# Mutating a minibinder against a YppF family protein

The surface covered by the binder lay mostly on helices of the target, a YppF family protein from Bacillaceae, where tyrosines and hydrophobic side chains sat alongside positively charged ones. The binder was a helical minibinder of 81 residues.

Target sequence: MLIEDLIHQFILIKKREPSHSSELLRYIKKSYIYGELSAVEYKKLFLDLNLTSITRKERYSLSTNTNF

Starting binder sequence: SSFLEELEIALYNGDVSAVVLRLLRAAGMLDDEEVDRLLDALAGKNPEEIYNEVKRVYESISDPREALRKIKEILERFANQ

Predicted structure:
């Protein structure tokens, strides 16, 4: 699963955009806690979100435009 | 054990609370409200301190049900500090 797929899934379920990467991190942690993500899937997304968060600190907010 | 190995990896990666919460949830120790509350309250707490306390209890208590109860108490304590 790519981060873009995760964002789309978040929007479909929560009916809003994530405010910042910490909301996505919380979302995957909860999915992992309930067994909806495997340990392998969770670890991959966790690392990908942490790397994106570091990069985002050097650029602009994640919460801007989620369209193409 | 497998859990302690997972917990050590989680400490290195910074996701100790998620691994412990999954254990407690799978054991039927947490309802939905408790998961949400603990997930939010533990997000700002020191993962190394949580790891050390959970490891200590897991290693020292042989009765699995009592160990899980004590581990839940540890998380509640961190959540309220």

All structures and outcomes described here were computed, and none was measured in an experiment. Each step mutated the binder, starting from the best design so far, and was compared with that design.

## 1. G14D/R22F

G14D/R22F gave a predicted loss in affinity. R22, in binder helix 2, had rested on target Y32 and I33 and hydrogen-bonded to the backbone of target Y32 and L37. Phenylalanine kept the packing but could not donate those bonds, a plausible cause of the loss. The loop mutation G14D, which only grazed target K29 and F46, may also have contributed.

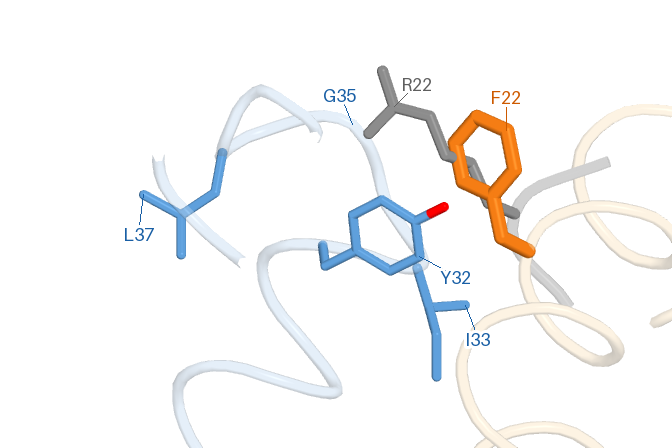
R22F, with the old side chain in gray, the new one in orange, and target Y32, I33, G35 and L37 in blue. Only one of the repeated predictions is pictured each time, with dashes for its possible hydrogen bonds; the text counts only contacts that most of the models share.

## 2. R25E

In the modelled complex, R25E bound less favorably than the starting design. Both side chains reached from helix 2 to target I33 and Y34, but binder V35 lost its contact with I33. That lost packing, or a negative charge beside a largely nonpolar patch, may have been responsible.

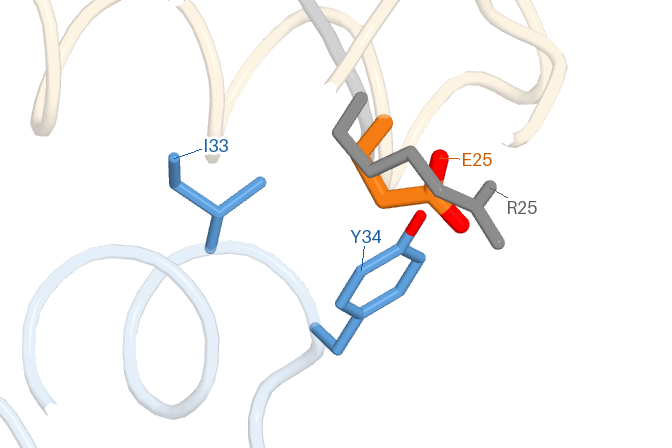
R25E beside target I33 and Y34.

## 3. L21I/R22A

The L21I/R22A variant lost a great deal of predicted affinity. Isoleucine met target I33 as leucine had, and alanine still touched target Y32 and I33. The hydrogen bonds from R22 to the target backbone were again gone, suggesting that packing alone could not replace them.

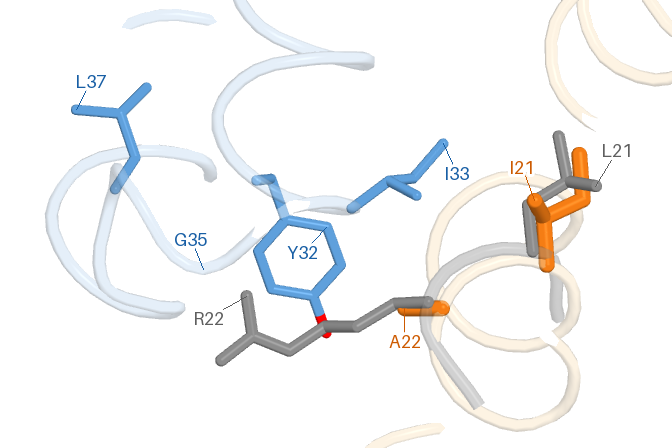
L21I/R22A with target Y32, I33, G35 and L37.

## 4. V19A

With V19A, affinity was expected to stay about the same. Shortening this helix 2 side chain left only a marginal contact with target Y32, so the valine's packing apparently contributed little. The starting design remained the best so far.

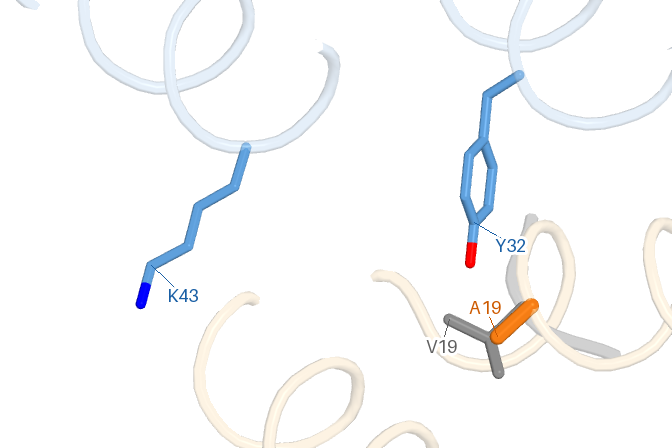
V19A with target Y32 and K43.

## 5. D15Q/A18V

Computed binding strength was higher for D15Q/A18V than for the starting design. In the binder loop, Q15 kept the contacts with target Y42 and F46 and added a hydrogen bond to Y42. In helix 2, A18 had touched only target Y32, whereas valine also reached K29, I33 and Y42. A neutral amide beside aromatic rings and a better-filled nonpolar space could both have helped. The two mutations were carried forward together.

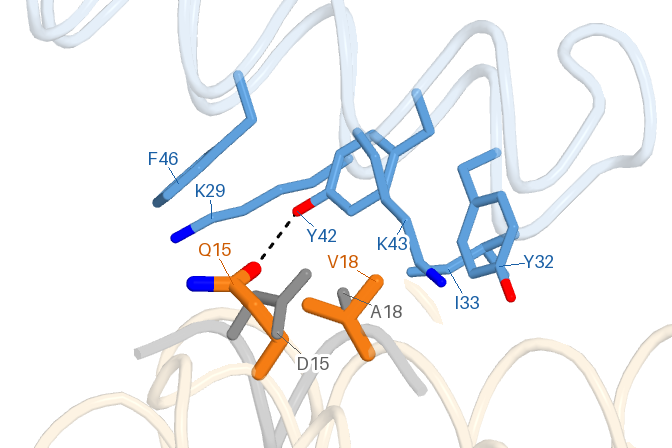
D15Q/A18V among target K29, Y32, I33, Y42 and F46.

## 6. R25H

Against the best design so far, R25H roughly tied on predicted binding and was not kept. Histidine stayed against target I33 and Y34 and hydrogen-bonded to the I33 backbone. Possibly offsetting this, binder E6 lost a hydrogen bond to target Y32, and binder L39 lost contact with target R26.

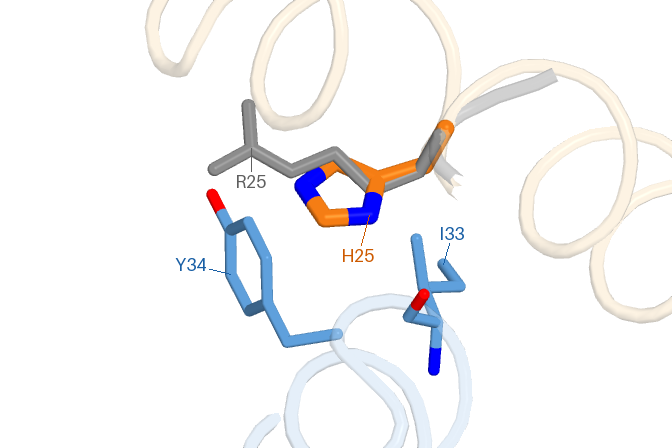
R25H beside target I33 and Y34.

## 7. R22H/L39Y

R22H/L39Y produced a large predicted loss in affinity. The variant could not be placed reliably on the target, so its contacts were unknown. Histidine may have been too short to make the backbone hydrogen bonds of R22. Tyrosine may also have crowded the site where L39, in binder helix 3, had met target R26, K29 and I33.

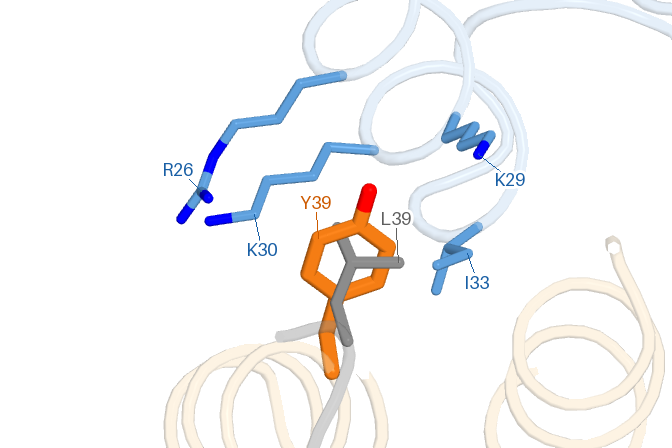
L39Y with target R26, K29, K30 and I33.

## 8. V18Y

V18Y was modelled to bind far less favorably than the best design so far. Tyrosine gained a hydrogen bond to target K29 but gave up the valine's contacts with target I33 and Y42. Binder Q15 also lost its bond to target Y42 and its packing on F46. The space that accommodated valine was probably too small for an aromatic ring.

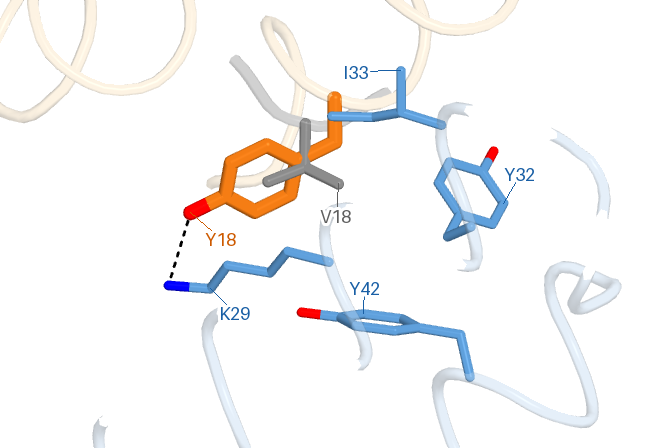
V18Y among target K29, Y32, I33 and Y42.

## 9. N13L/S17Y

The N13L/S17Y variant gained predicted affinity. Neither original residue had made a lasting contact with the target. L13, in binder helix 1, now lay against target K43 and F46, whose aliphatic stem and aromatic ring offered suitable partners for leucine. Y17, in helix 2, was long enough to hydrogen-bond to target K29. Either addition may have outweighed the lost contact between binder L39 and target I33, and both were carried forward.

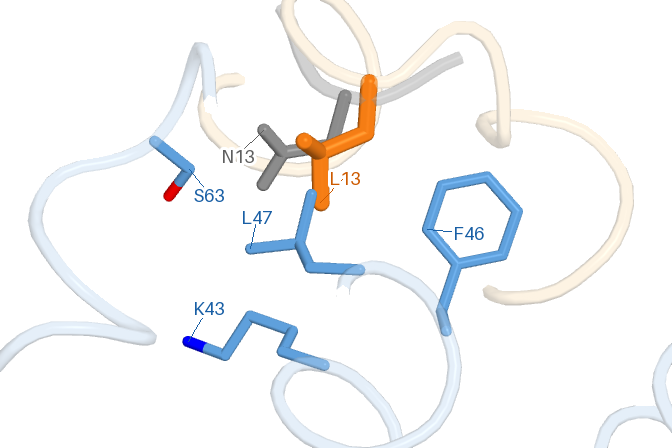
N13L with target K43, F46, L47 and S63, the old binder superimposed on the new pose.

## 10. D32E

With D32E, computed affinity hardly moved, and the mutation was not retained. The helix 3 aspartate had hydrogen-bonded to target Y34, which the longer glutamate merely brushed. That bond therefore seemed dispensable.

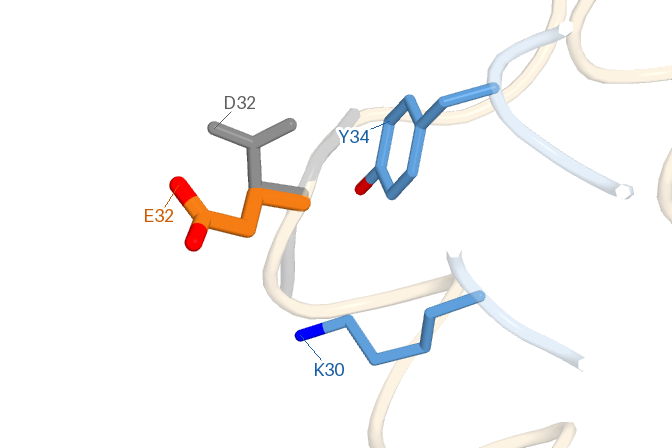
D32E with target K30 and Y34.

## 11. L21Y/D32H

Predicted binding strength was far lower for L21Y/D32H than for the best design so far. Binder Y21 still touched target I33, while H32 kept a hydrogen bond to target Y34 and also packed against it. Elsewhere, binder L39 regained target I33, and binder L13 lost target K43. These modest changes did not account for so large a loss.

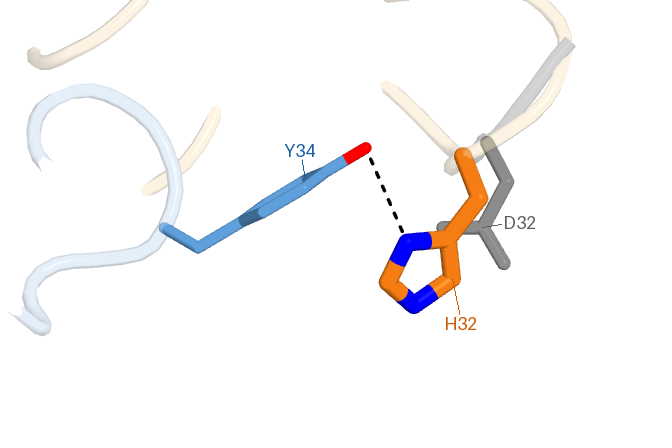
D32H beside target Y34.

## 12. R25M/D32N

R25M/D32N came out about even with the best design so far on predicted binding and was not adopted. Methionine preserved the packing on target I33 and Y34, and asparagine preserved the hydrogen bond to Y34, with small contact shifts along binder helix 3. The original charges appeared unnecessary, at least when removed together.

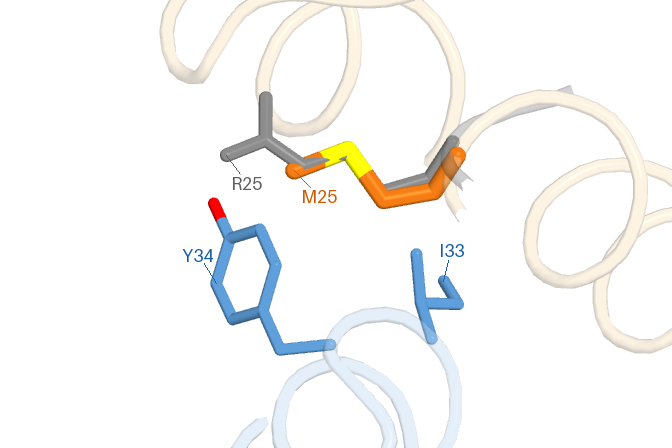
R25M beside target I33 and Y34.

## 13. V35F

V35F brought a large computed loss in affinity. The helix 3 valine had sat against target I33 and Y34, and no dependable arrangement of the complex emerged for the variant. The ring presumably did not fit between binder and target, although there were no new contacts to confirm this.

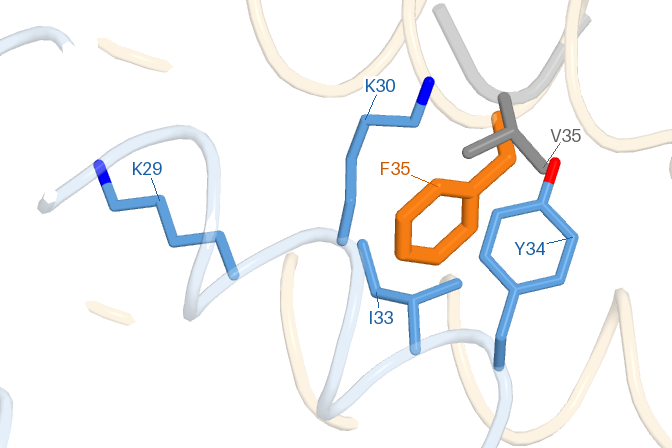
V35F superimposed on the earlier design's pose, with target K29, K30, I33 and Y34.

## 14. A10F

In the modelled complex, A10F bound more favorably than the best design so far. The helix 1 alanine had made no consistent contact, whereas phenylalanine reached target Y32, A39 and Y42. Binder E6, Y12 and L13 also gained contacts with target A39, K43 and Y42, respectively. The ring probably covered an unused nonpolar patch and helped seat helix 1. A10F was carried forward.

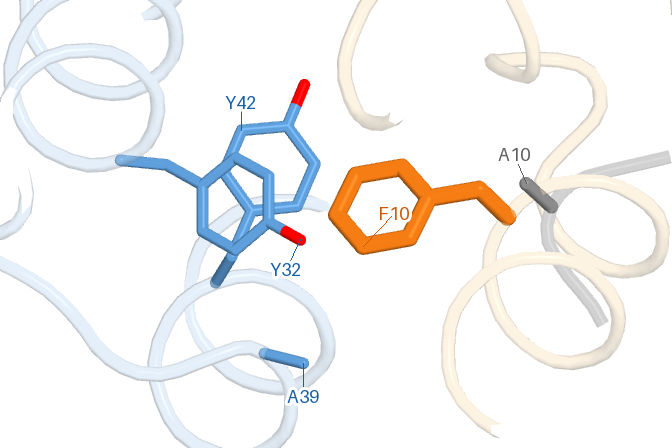
A10F with target Y32, A39 and Y42.

## 15. L21K/R25K

The L21K/R25K variant lost much of its predicted affinity, and its position on the target was uncertain. Both original residues had touched target I33. Because position 25 had tolerated histidine and methionine, and lysine preserved its charge, the likelier cause was a new charge at position 21 against that hydrophobic residue. Neither mutation was tested alone.

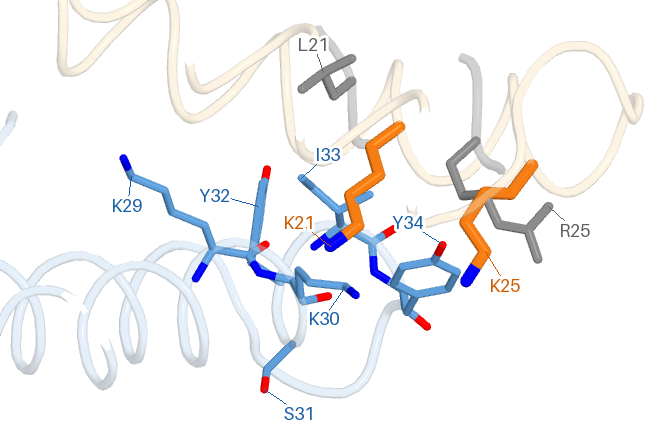
L21K/R25K superimposed on the earlier design's pose, with target residues K29 through Y34.

## 16. L21I/V35I

With L21I/V35I, affinity was predicted to hold roughly steady, and the pair was not kept. Both isoleucines maintained the earlier packing around target I33 and Y34, and binder I9 gained a contact with target K43. Similar aliphatic side chains thus seemed acceptable, which also pointed to R22A as the main liability in step 3.

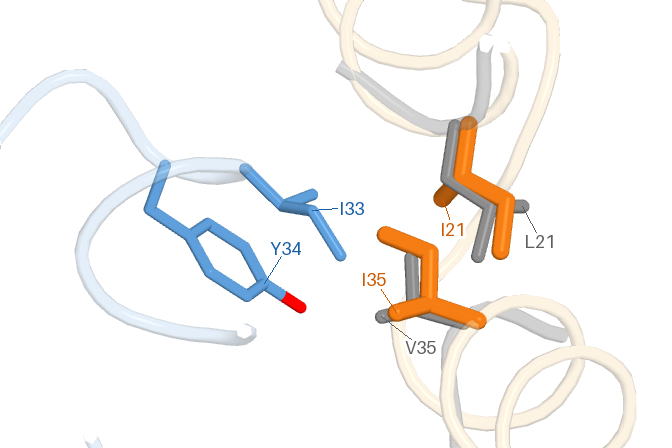
L21I/V35I beside target I33 and Y34.

## 17. F10I/L13F

Modelled binding strength was lower for F10I/L13F than for the best design so far. Binder I10 made no stable target contact, and F13 retained target K43, F46 and L47 but not Y42. The hydrogen bond from binder Q15 to target Y42 also disappeared. New packing by binder I9 and a salt bridge from binder E8 to target K43 apparently did not compensate.

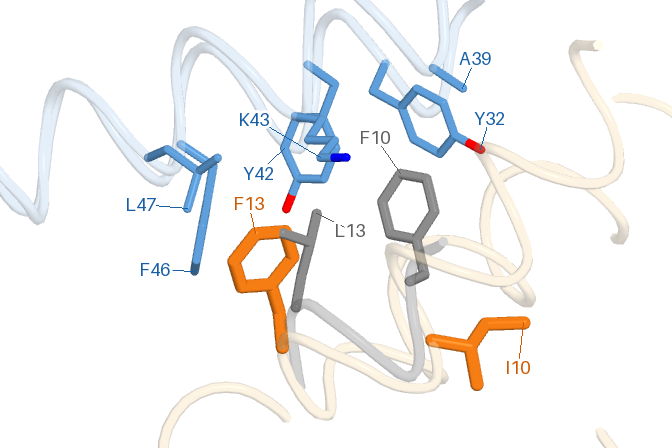
F10I/L13F with target Y32, A39, Y42, K43, F46 and L47.

## 18. F10L/Y12F

Against the best design so far, F10L/Y12F lost on predicted binding. Leucine touched target Y32, Y42 and K43 but not A39, and F12, in helix 1, lacked the tyrosine's contact with target K43. Binder L13 separated from target Y42, and a backbone hydrogen bond between binder G44 and target F68 was lost. This fitted a preference for a ring at position 10, although Y12F could also have been costly.

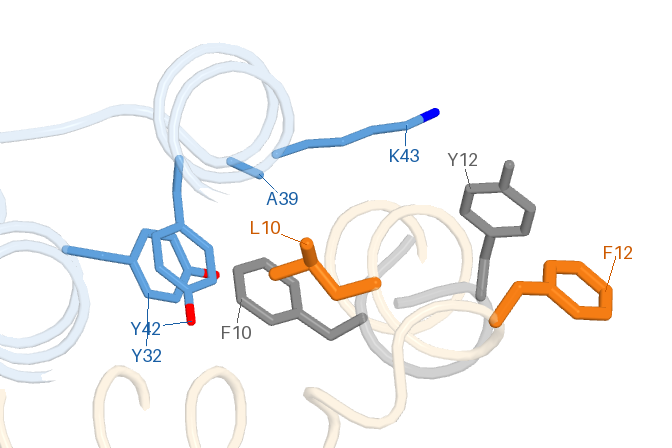
F10L/Y12F with target Y32, A39, Y42 and K43, the old binder superimposed on the new pose.

## The final design and what the target favored

The best design overall came from step 14. It carried A10F/N13L/D15Q/S17Y/A18V and was predicted to bind far better than the starting design, with a confidently modelled interface.

Final binder sequence: SSFLEELEIFLYLGQVYVVVLRLLRAAGMLDDEEVDRLLDALAGKNPEEIYNEVKRVYESISDPREALRKIKEILERFANQ

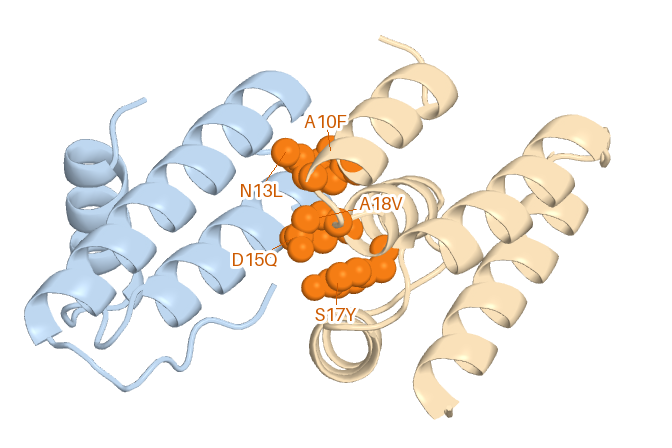
The final complex, with the target in pale blue, the binder in pale orange and the side chains that differ from the start as orange spheres.

The predictions favored close nonpolar coverage of target Y32, I33, Y42 and F46. On the binder, this meant an aromatic ring at position 10, leucine at 13, a compact valine at 18 and modest aliphatic side chains at 21 and 35. Polar contacts came from R22 to the target backbone, Q15 to target Y42 and Y17 to target K29. Of the retained mutations, only A10F was assessed alone. Binder D36 and D40 formed salt bridges with the target's basic patch at R26 and K30, but were never varied.

Binder positions 19, 25 and 32 allowed some latitude. The predictions argued against aromatic rings at 18 and 35 and glutamate at 25. On the less direct evidence of paired mutations, they also favored keeping F10 and R22 and avoiding tyrosine or lysine at 21.